# Side-chain changes in a nanobody against an anti-anti-sigma factor

The target, an anti-anti-sigma factor from Nonomuraea: MTSYGDSPASTPEPGSCEYVVAVLYLDDHLRITYTPRPSSAAVRLIGELDAANHRAAADTLRRAGRDDDPLVIDCEHLDFVDVAGLRMLIDLCRDGRARIANPPAQLLRLLHLVGLALP

The starting nanobody, numbered sequentially along its chain: QLQLVESGGGLVQAGGSMRLSCAASGSISNSIMGWHRQAPGKQRELVAAILEDLTNYDDSVKGRFTISRDNTKNTVYLQMNSLKVEDTAVYYCARYTGALRDVPDYWGQGTQVTVSS

Backbone model:
């Protein structure tokens, strides 16, 4: 498999741009991108997890998981998630397969509502 | 438009038990459901929440209260055991849609629970 990356070993300058290696999933409402990290695979959820895409998104996230440490799921730009999508994220976290990063405040409060404490 | 109707409240002695019901006018199977309470002069607070089979409770009621649901009856329950005077409040049923909305989109009118010493 050929992958594209443009930031090898150097420490970037402050304010450096984000690096996107691949787009793992794309539809009209949701983009899932791979973002390099030193210790584990990381992805970003950008847009909306809705009734039309949450199953495909779950499959994408399961495939992005590896033998490494838990998948880091960056939710900074997640604008919408339905109940099934929320349950899928909770299950991945409780199974130890994923960790949520940068949840929007509303997502964080919903996770607390149903009893998921983020590290 | 969904309607939520609570029932089962009333007067009970401290140490007693009570079961609240919340009947929904439509399906709740794809919803987060919650019970909240508001004591006189206090803010409304979450008591318990349920997402499918996942449950969560406020620390003040853990081990004493149990939330459950019957999706075939579109009903949510709150079993309250070992009741204390400080459990006295109006209890409200609430629904969350999970659309990154951290406030309920539907509330019941409430049912009074009064615990006497």
């Amino acid at each position: 498999m050929t992958s594209y990356g443009d930031s090898p070993a150097s420490t970037p300058e402050p304010g450096s741009c984000e690096y996107v290696v691949a787009v793992l999933y794309l539809d009209d409402h949701l983009r899932i991108t791979y973002t390099p990290r030193p210790s584990s695979a990381a992805v970003r959820l950008i847009g909306e997890l809705d009734a039309a895409n949450h199953r495909a998104a779950a499959d994408t996230l399961r495939r992005a998981g590896r033998d490494d440490d838990p998948l880091v799921i960056d939710c900074e730009h997640l604008d919408f998630v339905d109940v099934a999508g929320l349950r899928m994220l909770i299950d991945l976290c409780r199974d130890g397969r994923a960790r949520i990063a940068n949840p929007p405040a509303q997502l964080l409060r919903l996770l607390h509502l149903v009893g998921l404490a983020l590290p | 438009q969904l309607q939520l109707v609570e029932s089962g409240g009333g007067l009970v002695q401290a140490g007693g038990s009570m079961r609240l019901s919340c009947a929904a006018s439509g399906s709740i199977s794809n919803s987060i459901m919650g019970w909240h309470r508001q004591a006189p002069g206090k803010q409304r607070e979450l008591v318990a929440a349920i997402l499918e089979d996942l449950t969560n409770y406020d620390d003040s009621v853990k081990g004493r209260f149990t939330i459950s649901r019957d999706n075939t009856k579109n009903t949510v329950y709150l079993q309250m055991n070992s009741l204390k005077v400080e459990d006295t409040a109006v209890y409200y049923c609430a629904r969350y849609t999970g659309a990154l909305r951290d406030v309920p989109d539907y509330w019941g009118q409430g049912t009074q629970v009064t615990v006497s010493s």

Nothing was measured in the laboratory; all structures and effects on binding are computed predictions.

1. Grafting Leu54→Ile onto the starting nanobody, the first reference, left its predicted grip on the target about the same. Both isomers lay against target Arg87 and Ile90, suggesting that this CDR2 position tolerated either branching pattern. Leu54 was kept.

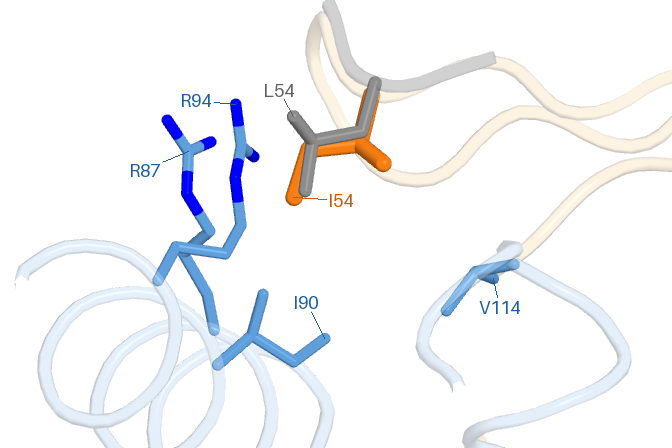
Leu54→Ile, with the old side chain in gray, the new one in orange, and target Arg87, Ile90, Arg94 and Val114 in blue. Here and below, any dashes link polar atoms that lie close in one sampled model; the text goes by what most predictions agree on, which may be fewer bonds.

2. The Leu54→Ala/Asn56→Ser/Gly98→Arg variant was expected to bind far less tightly than the reference. It could not be placed reliably on the target, so its contacts were unknown. Shortening two CDR2 side chains may have cost the packing of Leu54 on target Ile90 and the hydrogen bonds from Asn56 to the backbone of target His112 and Leu113, while arginine added bulk and charge to CDR3. No single change could be blamed, and all were dropped.

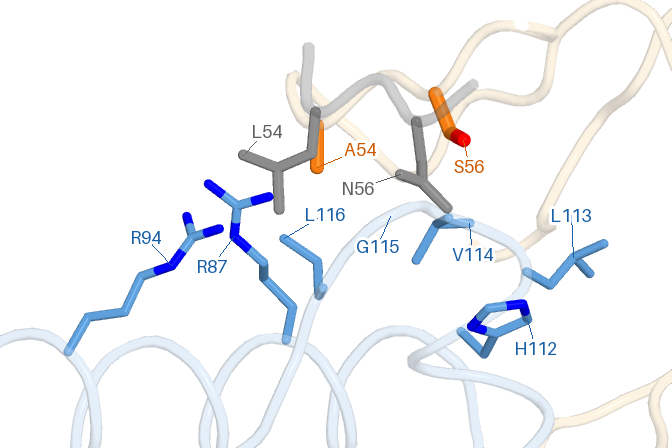
Asn56→Ser and Leu54→Ala, with target Arg87, Arg94 and His112 through Leu116.

3. Checked in silico, Ser31→Asp looked like a downgrade. This CDR1 residue only grazed target Val83 before and after, so the contacts did not explain the loss, although a charge beside a nonpolar side chain may have been unfavorable. Ser31 stayed.

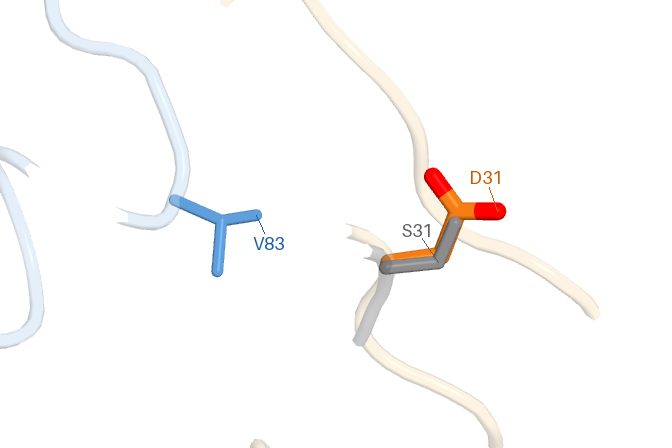
Ser31→Asp beside target Val83.

4. Predicted binding after Gly98→Asp was reduced. The CDR3 glycine had lightly brushed target Val81, Asp82, Val83 and Leu110. Aspartate rested on target Phe80, while binder Ala99 shifted from that ring to target Val81. A carboxylate near target Asp82 and several nonpolar residues may have been poorly accommodated, and the change was discarded.

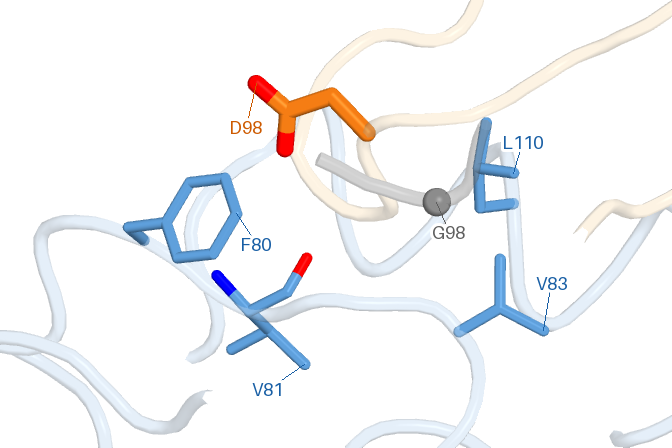
Gly98→Asp among target Phe80, Val81, Val83 and Leu110.

5. Introducing Asp53→Lys/Leu54→Tyr/Tyr96→Met into the reference greatly loosened its modelled grip, and no dependable complex emerged. Binder Asp53 had formed a salt bridge with target Arg87, so lysine plausibly turned attraction into repulsion. However, the other changes replaced side chains that lay on target Arg87, Ile90 and Leu113, leaving the cause unresolved. None was retained.

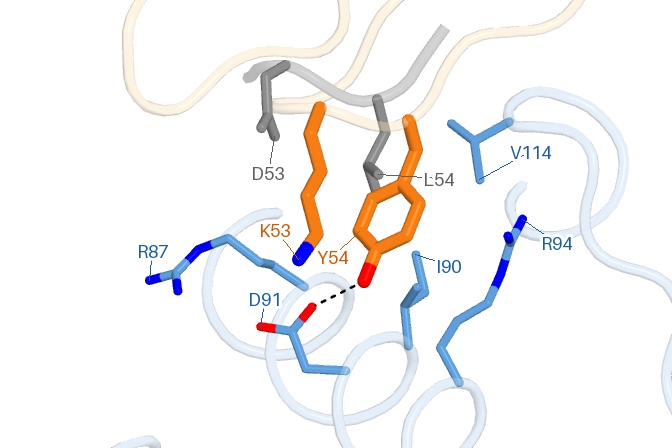
Leu54→Tyr and Asp53→Lys, with target Arg87, Ile90, Asp91, Arg94 and Val114.

6. The Pro104→Tyr variant was predicted to bind more tightly and became the reference. Neither residue at this CDR3 position made a lasting contact with the target, but the rest of the loop engaged differently. Binder Thr97 gained a backbone hydrogen bond to target Gln106, Gly98 paired its backbone with that of target Val81, and Leu100 reached target Leu78. Some packing on target Phe80, Gln106 and Val114 was lost. Because proline restricts the backbone, its replacement probably acted indirectly, by letting the loop settle into another shape.

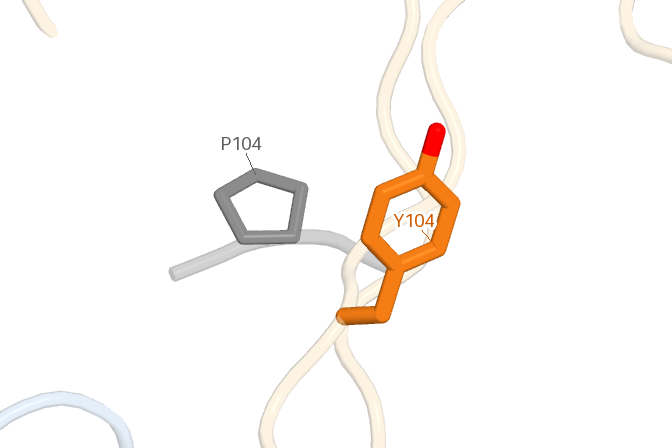
Pro104→Tyr, with the old binder laid onto the new pose and no target residue near enough to draw.

7. Evaluated computationally, Ala99→Asn appeared to be an upgrade and was carried forward. Both residues sat at the fringe of the CDR3 interface, skimming target Asp79, Phe80 and Gln106. No new contact accounted for the gain; asparagine may have suited the loop's conformation or its partly polar surroundings.

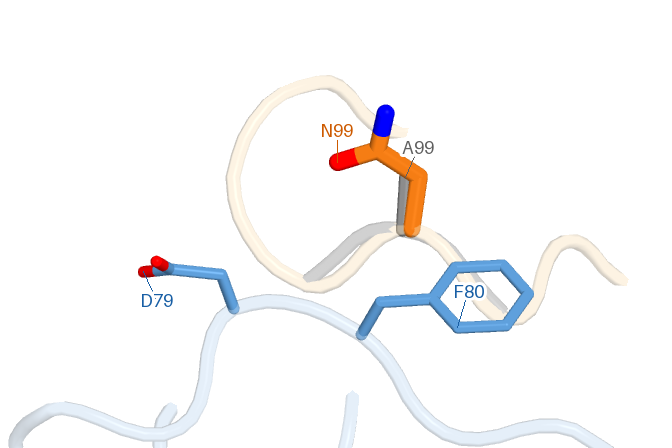
Ala99→Asn near target Asp79 and Phe80.

8. Binding after Thr97→His was computed to be weaker. The backbone hydrogen bond from this CDR3 position to target Gln106 survived, but binder Arg101 no longer rested on target Asp79. The larger ring added no interaction and may have disturbed the loop farther along. The reference kept threonine.

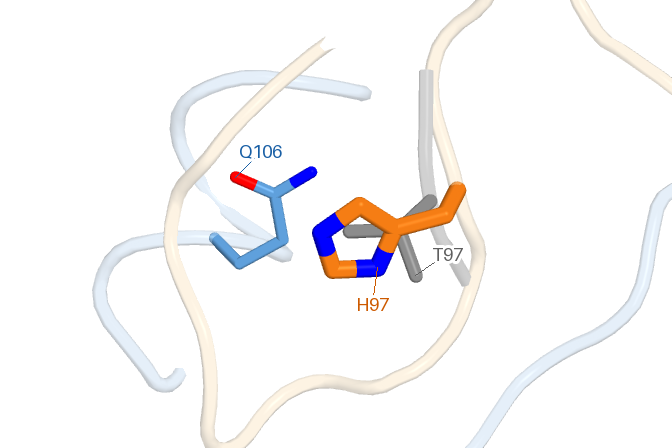
Thr97→His beside target Gln106.

9. Placing Tyr96→His in the reference left its predicted hold essentially unchanged. This CDR3 tyrosine had lain across target Arg109, Leu110 and Leu113, all on one helix. Histidine kept the Leu113 contact and exchanged the others for a hydrogen bond to Arg109. The polar gain perhaps offset the lost packing, and Tyr96 remained.

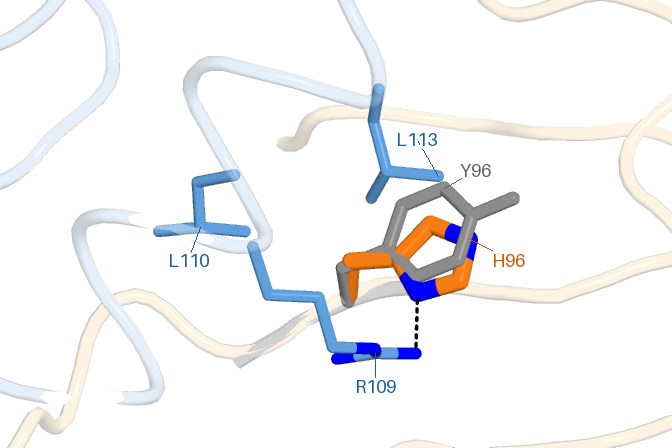
Tyr96→His with target Arg109, Leu110 and Leu113.

10. The Asn99→Leu variant was expected to bind less tightly than the reference. Leucine settled against target Phe80, which asparagine had only skimmed. Such a nonpolar pairing is ordinarily favorable, so the contacts did not explain the result; a cost within the loop may have outweighed it. Asn99 was retained.

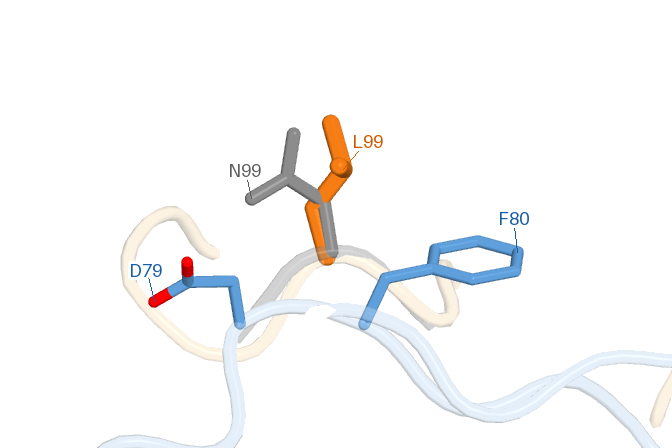
Asn99→Leu near target Asp79 and Phe80.

11. Examined in silico, Thr97→Ser/Gly98→Leu/Val103→Pro looked like an improvement, and all three CDR3 changes entered the reference. Ser97 and Pro103 preserved their predecessors' contacts with target Gln106. Leu98 kept the backbone hydrogen bond to target Val81 and added packing against target Phe80 and Asp82, while binder Arg101 gained a backbone pairing with target Asp79. Leucine may have filled space that glycine left empty, and proline may have stiffened the loop, but their contributions were not separated.

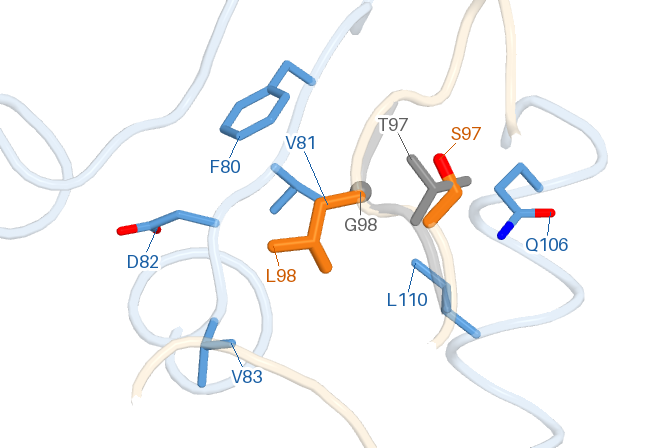
Gly98→Leu and Thr97→Ser, with target Phe80 through Val83, Gln106 and Leu110.

12. Modelled binding after Tyr96→Thr was reduced, and the change was set aside. Threonine still touched target Leu110 and Leu113, so the contact partners alone gave no explanation. Since histidine had been tolerated here, a flat ring may have covered these leucines better than a short, branched side chain.

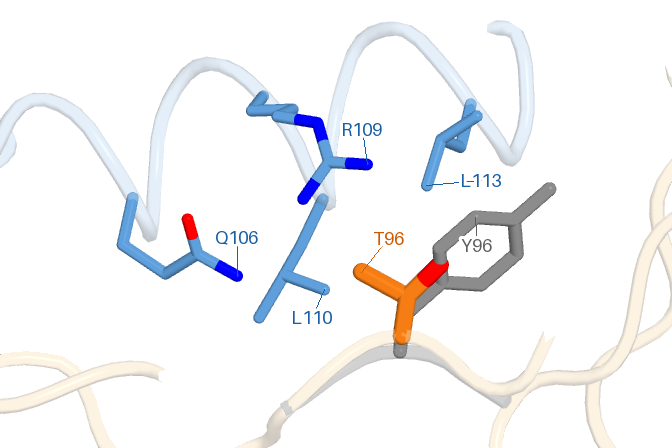
Tyr96→Thr with target Gln106, Arg109, Leu110 and Leu113.

13. Grafting Pro103→Ile onto the reference made little difference to its predicted grip. Isoleucine leaned on target Gln106 as proline had, although binder Arg101 lost its backbone hydrogen bond to target Asp79. Neither that bond nor the proline ring therefore seemed essential. Pro103 stayed.

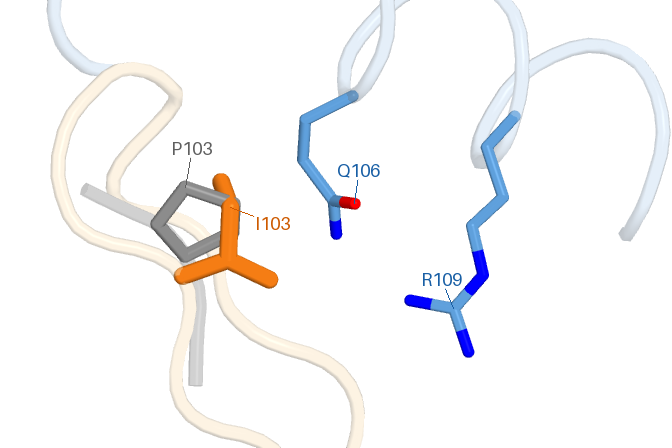
Pro103→Ile near target Gln106 and Arg109.

14. The Asn56→Trp/Leu98→Ile/Leu100→Met variant was predicted to bind much less tightly and was not adopted. In CDR2, Trp56 reached target Ile90 and hydrogen-bonded to the backbone of target Val114 instead of Leu113. In CDR3, Ile98 lost the backbone bond to target Val81, Met100 gave up packing on target Leu78, Phe80 and Pro104, and binder residues 100 and 101 both lost their backbone bonds to target Asp79. This unpairing of the two loops was a likely cause, though it could not be assigned to one change.

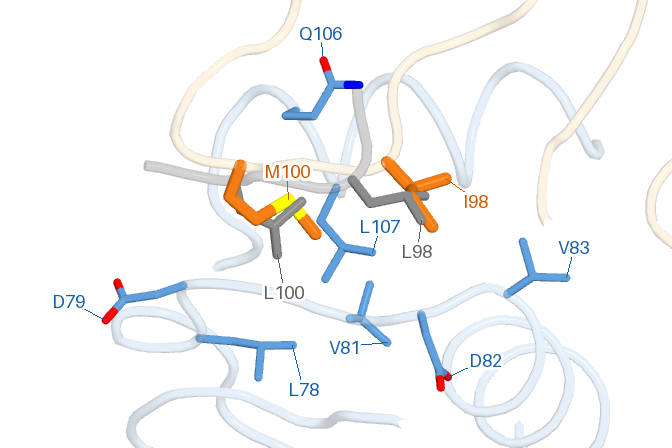
Leu100→Met and Leu98→Ile, with target Leu78, Asp79, Val81 through Val83, Gln106 and Leu107.

15. Assessed computationally, Asn30→His/Leu54→Met/Asn56→Phe appeared neutral. Position 30 in CDR1 remained in glancing contact with target Val83. Met54 kept target Arg87 but lost Ile90, and Phe56 lay only on target Val114, without asparagine's hydrogen bond. Elsewhere, binder Asp105 gained a hydrogen bond to target Gln106. The lost CDR2 contacts were presumably either modest in value or compensated, and the reference stood.

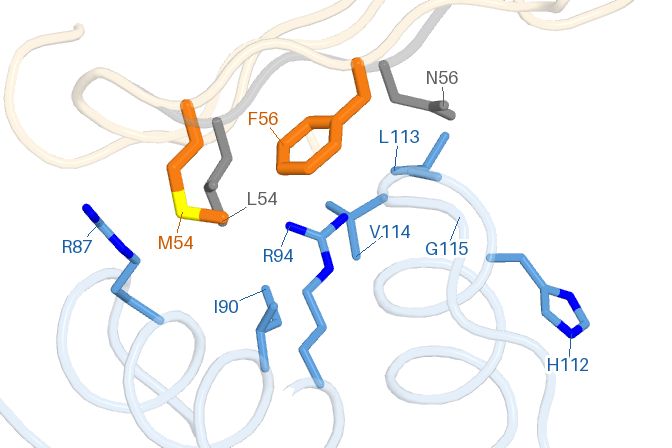
Asn56→Phe and Leu54→Met, with target Arg87, Ile90, Arg94 and His112 through Gly115.

16. Predicted binding after Asn99→Tyr was about the same, so asparagine was kept. Tyrosine lay against target Phe80, while the backbone bond between binder Arg101 and target Asp79 disappeared. As with leucine at this position, closer contact with Phe80 brought no net benefit, although the tolerance of tyrosine argued against a simple size limit.

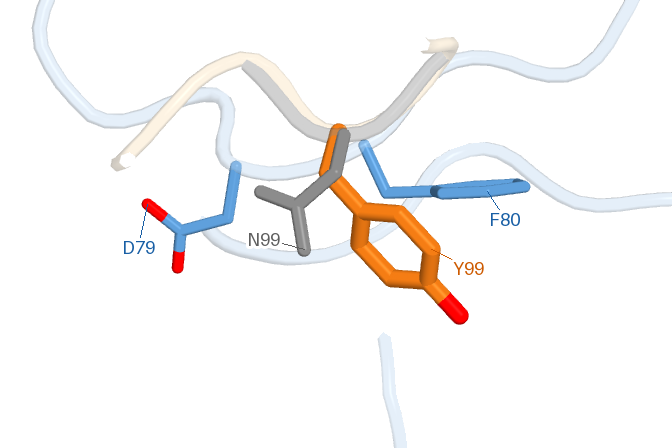
Asn99→Tyr near target Asp79 and Phe80.

17. Building Leu100→Tyr/Pro103→Leu/Asp105→Glu into the reference sharply weakened its computed hold. Leu103 still met target Gln106, and Glu105 preserved the salt bridge to target Arg109. Tyr100, however, lost target Leu78 and the backbone bond to target Asp79, while binder Leu98 lost its packing on target Phe80 and its bond to Val81. The bulky ring may have pushed the loops apart, although this variant did not isolate it. All three changes were dropped.

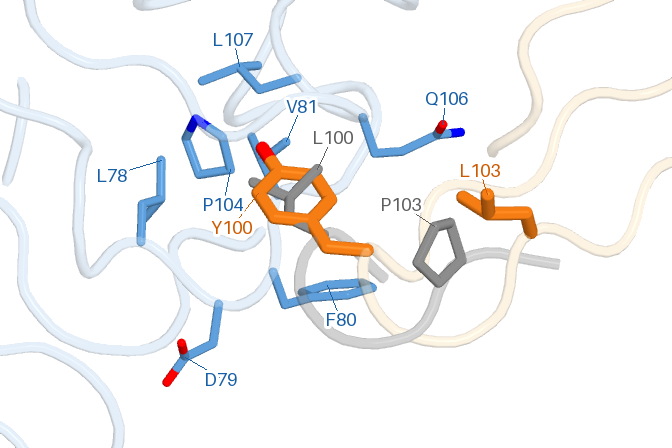
Leu100→Tyr and Pro103→Leu, with target Leu78 through Val81, Pro104, Gln106 and Leu107.

18. The Ala49→Val variant was expected to bind about as well as the reference. Either side chain at this CDR2 position touched target Leu113, and binder Asn56 lost contact with target Gly115. The extra methyl groups apparently fitted without offering an advantage, so Ala49 remained.

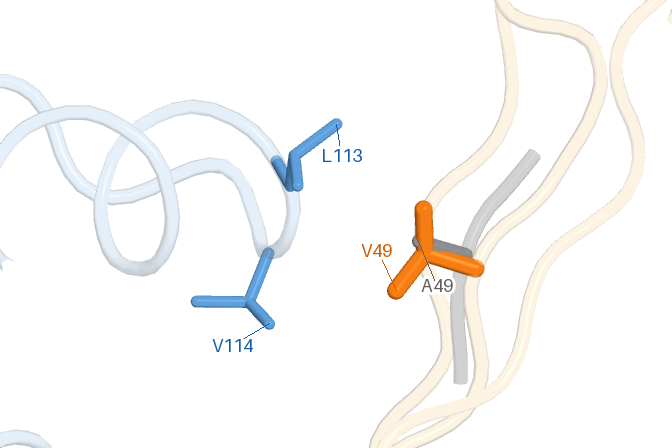
Ala49→Val beside target Leu113 and Val114.

19. Checked in silico, Leu100→Trp looked like a step down and was not kept. Tryptophan touched the same target residues as leucine, namely Leu78 through Val81, Pro104, Gln106 and Leu107, but lost the backbone hydrogen bond to Asp79. Binder Ala49, Tyr96 and Leu98 also lost their packing on target Leu113, Leu110 and Phe80, respectively. The large indole probably fitted this site only by displacing other parts of the binder.

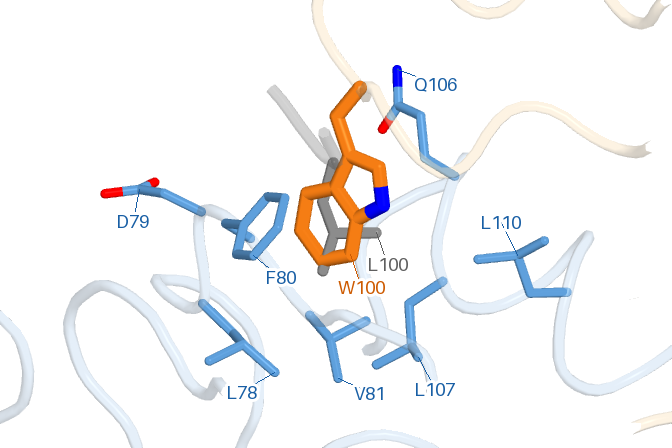
Leu100→Trp among target Leu78 through Val81, Gln106, Leu107 and Leu110.

The best design overall was variant 11, which carried Thr97→Ser/Gly98→Leu/Ala99→Asn/Val103→Pro/Pro104→Tyr, all in CDR3. It was predicted to bind far better than the starting nanobody, and its interface was modelled with confidence.

Its sequence: QLQLVESGGGLVQAGGSMRLSCAASGSISNSIMGWHRQAPGKQRELVAAILEDLTNYDDSVKGRFTISRDNTKNTVYLQMNSLKVEDTAVYYCARYSLNLRDPYDYWGQGTQVTVSS

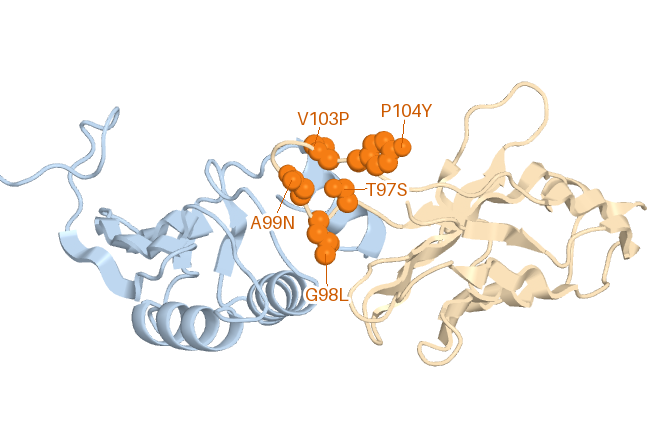
The whole final complex, with the target in pale blue, the binder in pale orange and the side chains that differ from the start as orange spheres.

Against this target, the predictions favored a CDR3 that lay along the loop from target Leu78 to Asp82, with binder residues 98, 100 and 101 hydrogen-bonded to its backbone. Leucine was preferred at binder position 100, between that loop and target Pro104, Gln106 and Leu107. Leucine also served at position 98, though its benefit appeared only together with Ser97 and Pro103. Binder Asn99 and Tyr104 each helped with little or no direct contact, suggesting that loop shape mattered alongside packing.

On the target's helices, the favored design placed a ring at binder position 96 over target Leu110 and Leu113, and nonpolar Leu46, Ala49, Leu51 and Leu54 against the surface formed by target Val83, Leu86, Ile90, Leu113 and Val114. Binder Asn56 bonded to the backbone of target Leu113. Acidic side chains met the target's arginines, with Glu52 and Asp53 at Arg87 and Asp105 at Arg109, although these salt bridges were never tested individually. Binder positions 49, 54 and 103 accepted other aliphatic residues without gain.

The predictions disfavored aspartate at binder positions 31 and 98, threonine at 96, histidine at 97, leucine at 99 and tryptophan at 100. The largest predicted losses came from combined changes that either altered two CDR2 contact residues along with one in CDR3, or replaced Leu100 and broke the backbone pairing with the target loop.